The starting design is a 92-residue minibinder that finds no confident resting place on its target, a Burkholderiaceae protein described as containing a co-chaperone DjlA N-terminal domain. No binder here has been made or tested; all structures and binding effects are predictions.

Target: MDPDDVIRRFEELALDDDQDLDVDDAIALLAALLADDAIEGKERAALEQVGATLYRVGLNERVIAAAKRRR

Starting design: SRRRRRRRRRARAREELIKRHFRKNFPYFVRQMFDLADEAFESDDPEEWEETIEILEGFIDFYYDVFGPGSVSEDLERLIELKEELKEKVAA

Predicted structure:
Amino acid sequence: MDPDDVIRRFEELALDDDQDLDVDDAIALLAALLADDAIEGKERAALEQVGATLYRVGLNERVIAAAKRRR
Amino acid sequence: SRRRRRRRRRARAREELIKRHFRKNFPYFVRQMFDLADEAFESDDPEEWEETIEILEGFIDFYYDVFGPGSVSEDLERLIELKEELKEKVAA
């Protein structure tokens, strides 16, 4: 399976109405997978970078939410 | 209780992280606000104008909370001007 096939799979999942995993849930899922030390080396480093990116996206959402004040 | 104190400590730590992230990435966040304002100006929906004004006011208040009430930024001043223009649309 090439990377373009995987991306098409991501698109299918994202458009599935039964899918309700938000960014925080995705971070938690990835963290749980990486807490197991079976993933090592370059694969681990890549997934850690993906996790860092997801975390930043979540922070961006939280900053916007904090700016939306309740007067 | 110990559980309530732990939750308050975590909430303060999270708030400081959010403020630090906002400070570090201010150009990104102000660009998001410019995009939001542009969308509102293109809209014919007064409800969208009002929602955008509220978001911009919250953003500006959060800016002062993070950087201090006397802080100046060319981007922030431009954003305040856009907010006031939207208020004029609502009042018309």
């Amino acid at each position: 399976m090439d990377p373009d096939d995987v991306i098409r799979r991501f698109e299918e999942l994202a458009l599935d109405d039964d899918q309700d995993l938000d960014v925080d849930d995705a971070i938690a899922l990835l963290a749980a997978l990486l807490a197991d030390d079976a993933i090592e080396g370059k694969e681990r480093a890549a997934l850690e970078q993906v996790g860092a990116t997801l975390y930043r996206v979540g922070l961006n959402e939280r900053v916007i939410a904090a700016a939306k004040r309740r007067r | 209780s110990r559980r309530r104190r732990r939750r308050r400590r975590r909430a303060r730590a999270r708030e400081e992280l959010i403020k630090r992230h906002f400070r570090k990435n201010f150009p990104y966040f102000v660009r998001q606000m410019f995009d939001l304002a542009d969308e509102a100006f293109e809209s014919d929906d007064p409800e969208e104008w009002e929602e955008t004004i509220e978001i911009l006011e919250g953003f500006i208040d959060f800016y002062y909370d993070v950087f201090g009430p006397g802080s100046v930024s060319e981007d922030l001043e431009r954003l305040i001007e856009l907010k006031e223009e939207l208020k004029e649309k609502v009042a018309a």

Each round makes one edit to the running best, initially this starting design.

Does Leu17Glu, in the binder's first helix, reduce binding to the target? No, it is predicted to increase it, and the variant becomes the running best. With Leu17 there is no reliable pose, whereas Glu17 packs against the target's Tyr55 and Leu59 and hydrogen-bonds to Tyr55. Its polar tip may supply an anchor that leucine cannot.

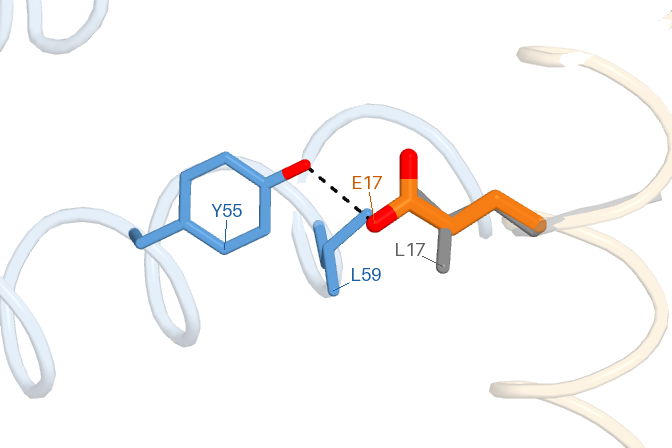
Leu17Glu beside the target's Tyr55 and Leu59, with the old side chain gray, the new one orange and target residues blue. Dashes in these pictures mark polar contacts in a single prediction; the text goes by what most predictions agree on, which may be fewer bonds.

Does Ile18Thr, next door, help or harm binding? It helps, by prediction, and is carried forward. Like isoleucine, threonine rests against the target's Arg62 and Val63, but it adds a hydrogen bond to Arg62. The binder also gains salt bridges from Arg14 to the target's Asp24 and from Glu17 to Arg62, so the benefit may be shared.

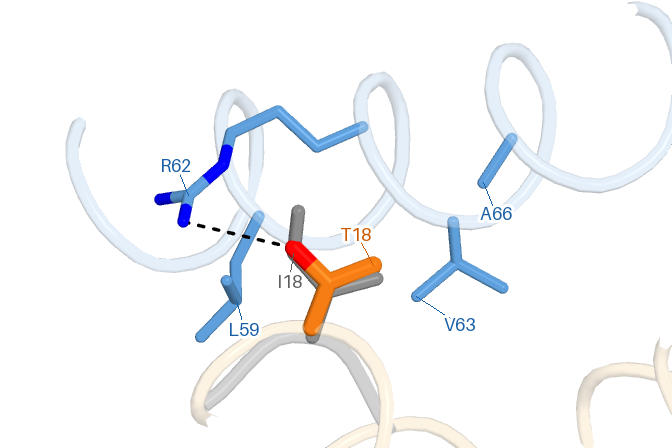
Ile18Thr with the target's Leu59, Arg62, Val63 and Ala66.

What should Glu17Gln do to target engagement? Probably weaken it, so Glu17 stays. Glutamine keeps glutamate's contacts with the target's Tyr55 and Leu59, but trades the Arg62 salt bridge for a hydrogen bond. Since the side chains are nearly the same shape, the charge appears to matter.

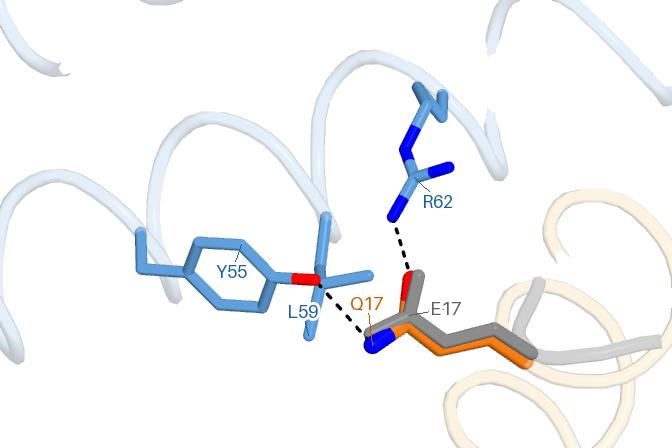
Glu17Gln with the target's Tyr55, Leu59 and Arg62.

Does Asp65Ser, in the second helix, outperform the running best? No, they are predicted to bind alike, and Asp65 remains. Aspartate packs against the target's Arg70 and forms a salt bridge with it, while serine only grazes it. That bridge evidently adds little here.

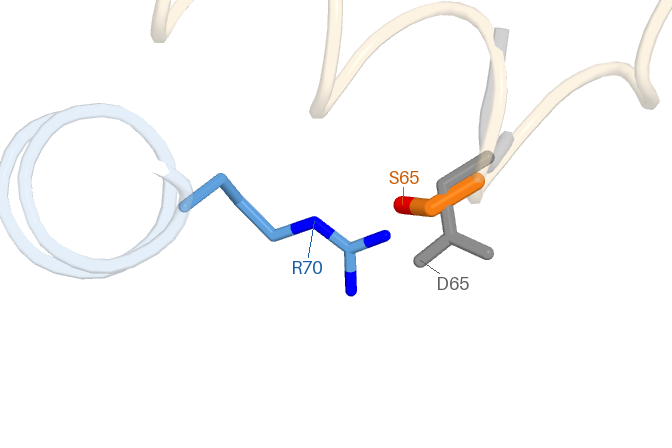
Asp65Ser with the target's Arg70.

Does Glu17Arg reduce binding? Yes, predicted binding falls sharply, and the edit is dropped. The binder no longer settles reliably on the target. Where glutamate pairs with the target's Arg62, arginine would bring a longer, positive side chain, making repulsion a plausible cause.

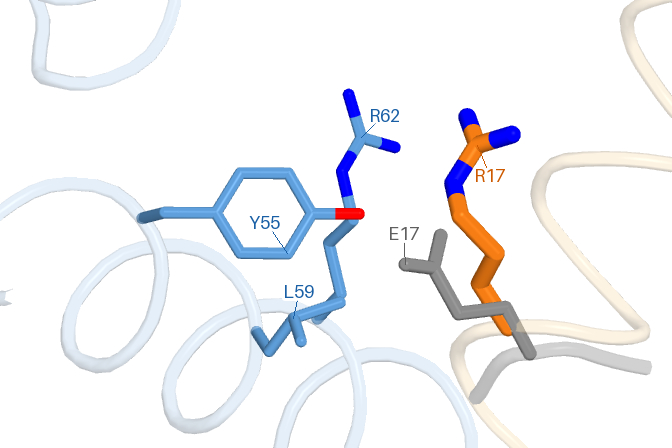
Glu17Arg with the target's Tyr55, Leu59 and Arg62.

Is Phe29Asp, farther along the first helix, helpful or harmful? Very harmful in the prediction, so Phe29 stays. Its ring lies against the target's Asn60, Val63 and Ile64, and with aspartate no dependable pose emerges. A short, charged side chain is probably poor cover for this largely nonpolar patch.

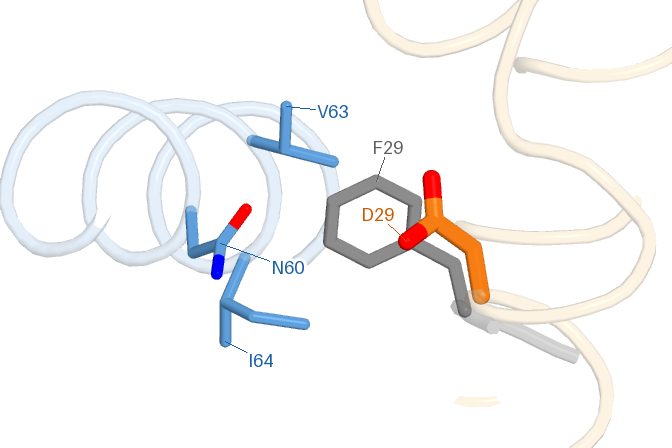
Phe29Asp laid onto the earlier design's pose, with the target's Asn60, Val63 and Ile64.

What follows from Glu15Lys, in the same helix? Probably no change in engagement, and the running best stands. Neither side chain holds a steady contact with the target, which may be why even a charge reversal passes unnoticed.

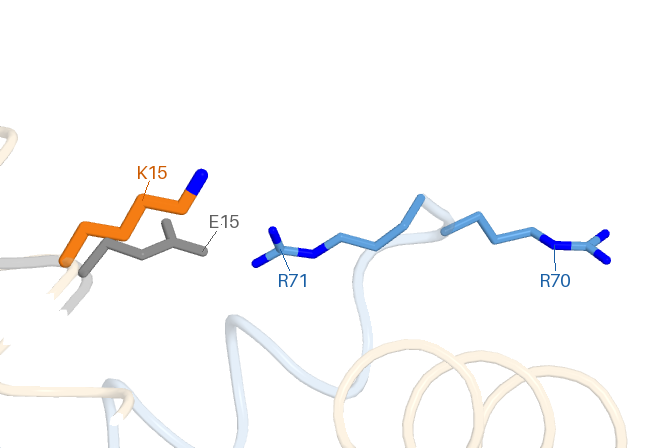
Glu15Lys with the target's Arg70 and Arg71.

Does Phe29Tyr outperform the running best? No, it is predicted to bind far worse and is discarded. Tyrosine adds only a hydroxyl, yet the pose becomes uncertain. The target surface around Asn60, Val63 and Ile64, where phenylalanine packs, may lack room or a partner for that group.

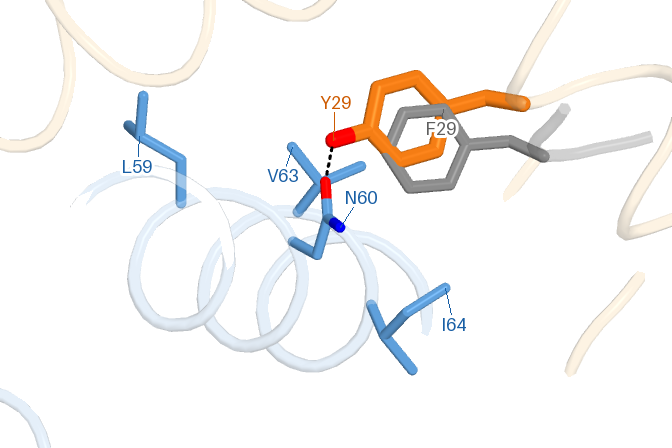
Phe29Tyr with the target's Leu59, Asn60, Val63 and Ile64.

Does Glu17Phe weaken binding? Yes, greatly in the model, so glutamate is retained. No reliable pose remains. A phenyl ring can reproduce neither the hydrogen bond to the target's Tyr55 nor the salt bridge to Arg62, and its bulk may also interfere.

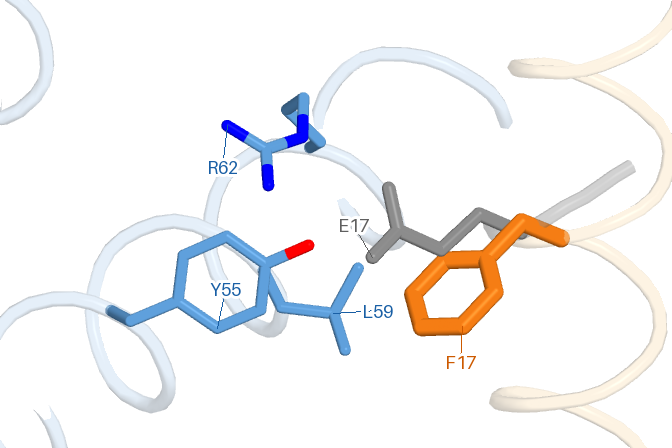
Glu17Phe with the target's Tyr55, Leu59 and Arg62.

Does Glu17Ile help or harm? It harms predicted binding and is set aside. The binder still docks, but of glutamate's target partners isoleucine keeps only Leu59. The binder's His21 and Phe62 also lose packing on the target's Val63 and Ala67, respectively. A new backbone hydrogen bond from the binder's Phe59 to Ala67 apparently cannot compensate.

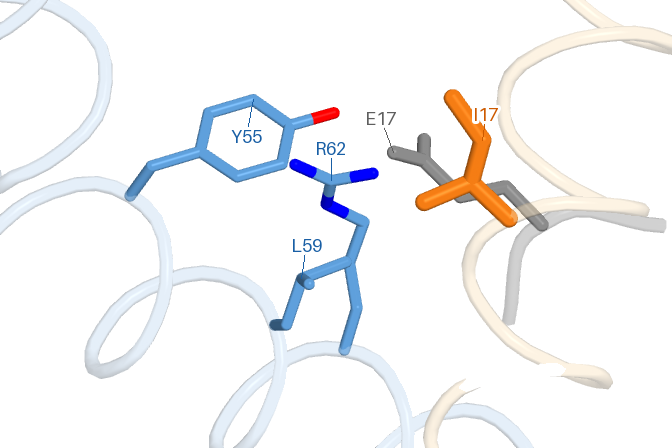
Glu17Ile with the target's Tyr55, Leu59 and Arg62.

What should we expect of Arg14Leu, a helical turn earlier? Probably weaker engagement, so Arg14 stays. Arginine forms a salt bridge with the target's Asp24 and both packs on Arg62 and makes a backbone hydrogen bond with it. Leucine keeps just the packing, and the bridge from the binder's Glu17 to Arg62 disappears too. These losses seem to outweigh the relief of separating like charges.

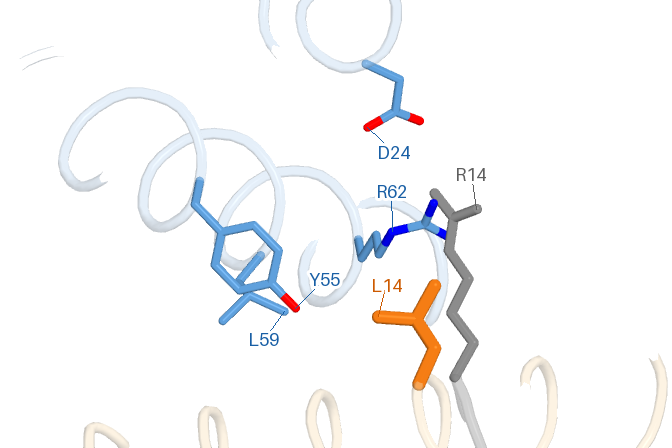
Arg14Leu with the target's Asp24, Tyr55, Leu59 and Arg62.

Does Phe22Leu, also in the first helix, beat the running best? No, their computed binding is similar, and Phe22 is kept. Either side chain packs against the target's Val63, which the binder's Phe62 also reaches in the variant. Nonpolar contact seems sufficient here, with or without a ring.

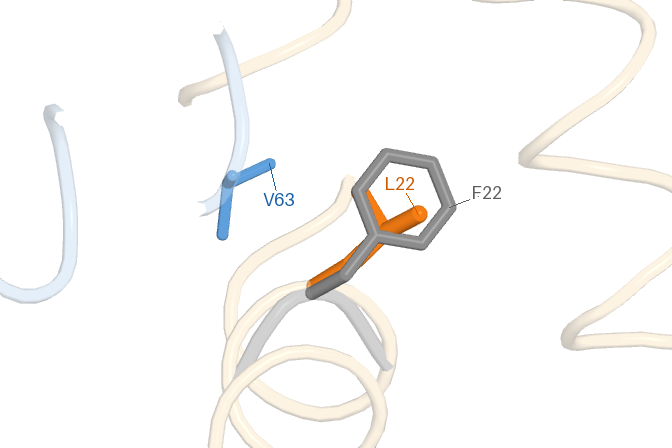
Phe22Leu with the target's Val63.

Does Ile55Asp, in the second helix, reduce binding? No, it raises predicted binding and gives a new running best. Isoleucine packs against the target's Lys68, whereas aspartate merely brushes Lys68 and Arg71. Direct contacts do not explain the gain, though a negative charge may suit this positive stretch of the target.

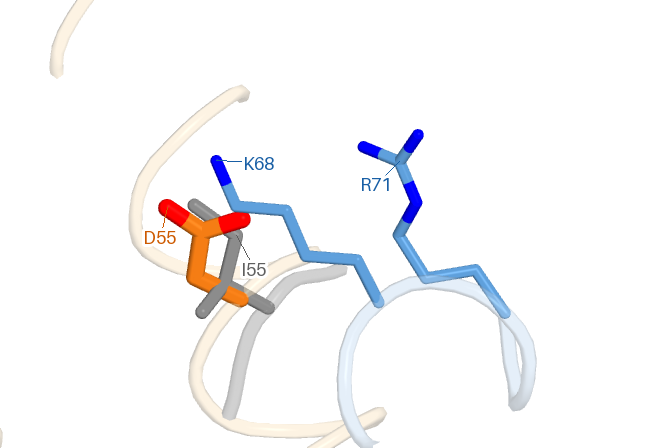
Ile55Asp with the target's Lys68 and Arg71.

Will Phe29Met help or harm? It does severe harm to modelled binding and is rejected. Phenylalanine now rests on the target's Asn60 and Val63, while methionine leaves the binder without a settled pose. Taken with aspartate and tyrosine, this suggests that the site needs a flat, rigid, nonpolar shape.

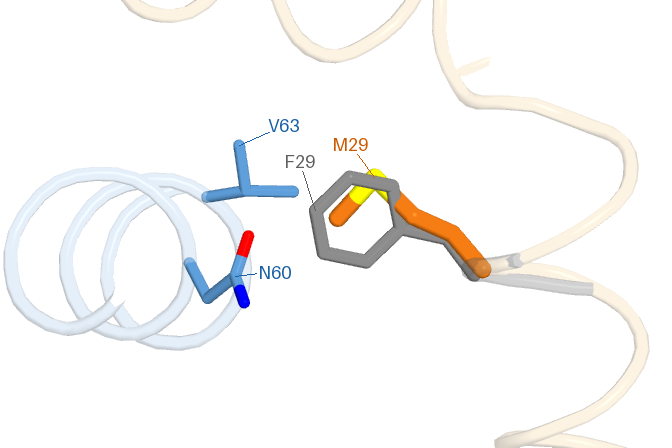
Phe29Met laid onto the earlier design's pose, with the target's Asn60 and Val63.

What does Glu17Tyr mean for engagement? Probably a large loss, so Glu17 stays. As with phenylalanine, no trustworthy pose is found. Tyrosine can hydrogen-bond, but a bulky neutral ring seems unable to replace glutamate among the target's Tyr55, Leu59 and Arg62.

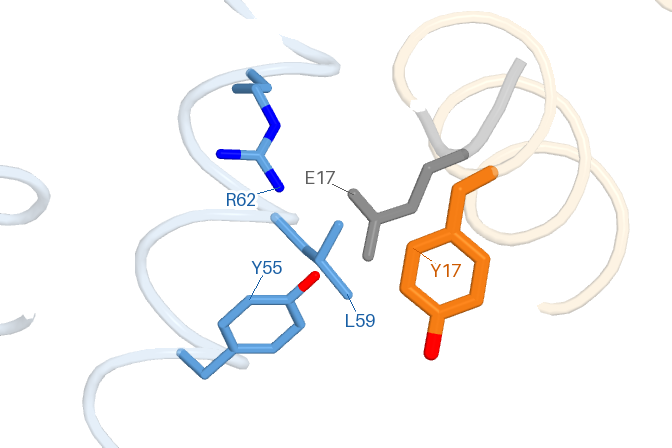
Glu17Tyr with the target's Tyr55, Leu59 and Arg62.

Does His21Thr, in the first helix, outperform the running best? No, it falls far short in predicted binding and is dropped. Histidine packs on the target's Leu59 and Val63 while hydrogen-bonding to Asn60. With threonine the placement becomes unreliable, perhaps because it is too short to do both jobs.

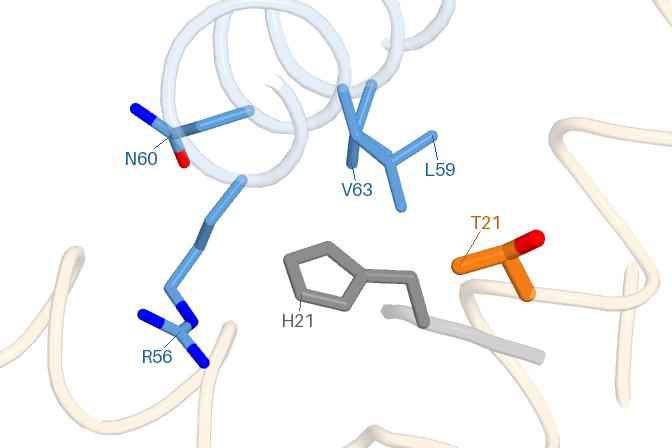
His21Thr with the target's Arg56, Leu59, Asn60 and Val63.

Does Thr18Glu reduce binding? No, predicted binding holds, and Thr18 remains. Glutamate preserves the packing on the target's Arg62 and Val63 and adds a salt bridge to Arg62. The binder's Tyr28 also meets the target's Asn60, and its Asp55 packs and pairs with Lys68. Why these additions bring no gain is unclear.

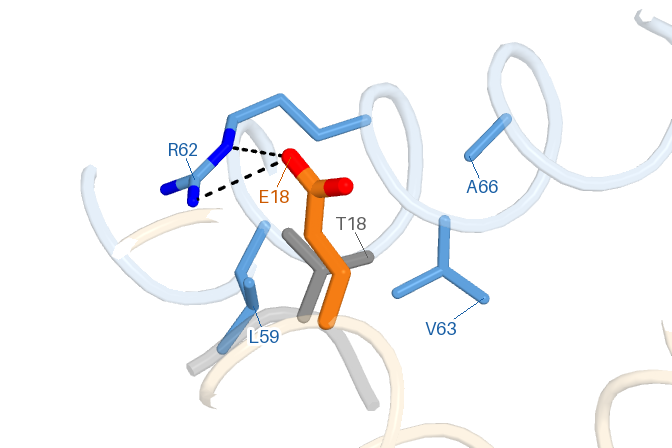
Thr18Glu with the target's Leu59, Arg62, Val63 and Ala66.

Does Gly58Ile, in the second helix, help or harm? It harms, according to the prediction, so glycine stays. Glycine only skims the target's Ala67, Arg70 and Arg71, while isoleucine packs on Ala67. That contact does not explain the decline, but the branched side chain may hinder the helix's close approach.

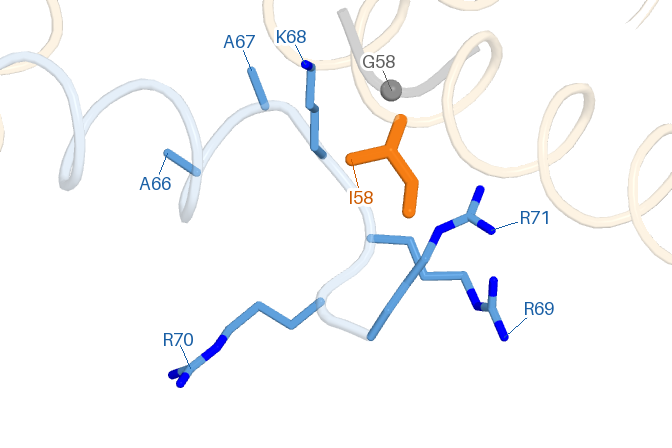
Gly58Ile with the target's Ala66, Ala67, Lys68, Arg69, Arg70 and Arg71.

What should Asp61Asn, a turn farther along, do to engagement? Probably strengthen it, and the edit is adopted. Aspartate packs against the target's Arg70, while asparagine, whose amide can donate a hydrogen bond, bonds to that residue's backbone. Salt bridges also appear from the binder's Glu15 to the target's Arg69 and Arg70, and from its Glu51 to Arg71, and may contribute.

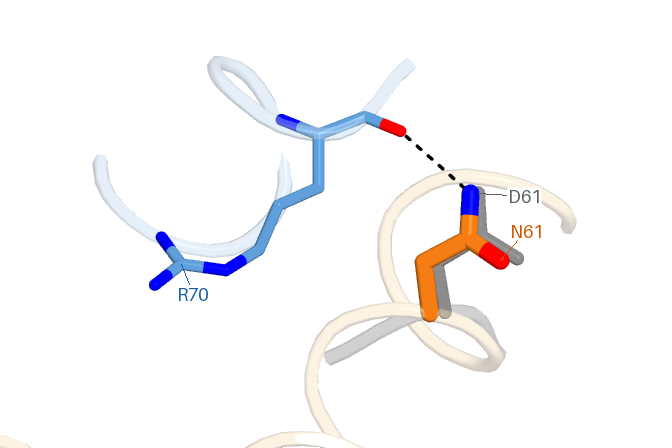
Asp61Asn with the target's Arg70.

The best design overall combines Leu17Glu, Ile18Thr, Ile55Asp and Asp61Asn. It is predicted to bind far better than the starting design, with a confidently modelled interface.

Final design: SRRRRRRRRRARAREEETKRHFRKNFPYFVRQMFDLADEAFESDDPEEWEETIEDLEGFINFYYDVFGPGSVSEDLERLIELKEELKEKVAA

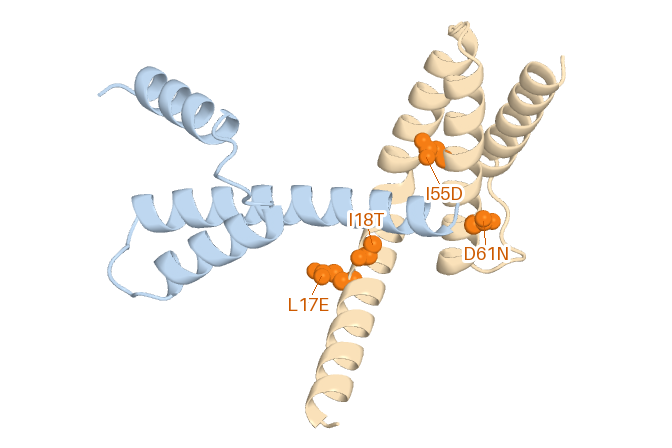
The final complex, with the target pale blue, the binder pale orange and side chains that differ from the start as orange spheres.

Against this target, the predictions favor a first helix anchored by Glu17, Phe29 and His21. Position 17 wants glutamate, which packs on the target's Leu59 while bonding to Tyr55 and Arg62. Position 29 wants a plain phenyl ring against the target's Asn60 and Val63, and position 21 a histidine that both packs and hydrogen-bonds. Arg14 supports them by reaching the target's Asp24. Position 18 accepts polar threonine or glutamate, and position 22 nonpolar phenylalanine or leucine.

Facing the target's positive tail, the predictions favor a largely acidic second helix. In the final model, the binder's Glu51, Glu54, Asp55 and Asp65 form salt bridges there, and its Phe62 packs on the target's Ala66, Ala67 and Arg70. Acid is not needed everywhere, however: position 65 tolerates serine, and position 61 prefers an asparagine that bonds to the target's backbone.

The changes to avoid, on these predictions, are neutral or positive side chains at binder position 17, especially rings or arginine; even close substitutes for Phe29; a short side chain at 21; loss of the arginine at 14; and added bulk at Gly58.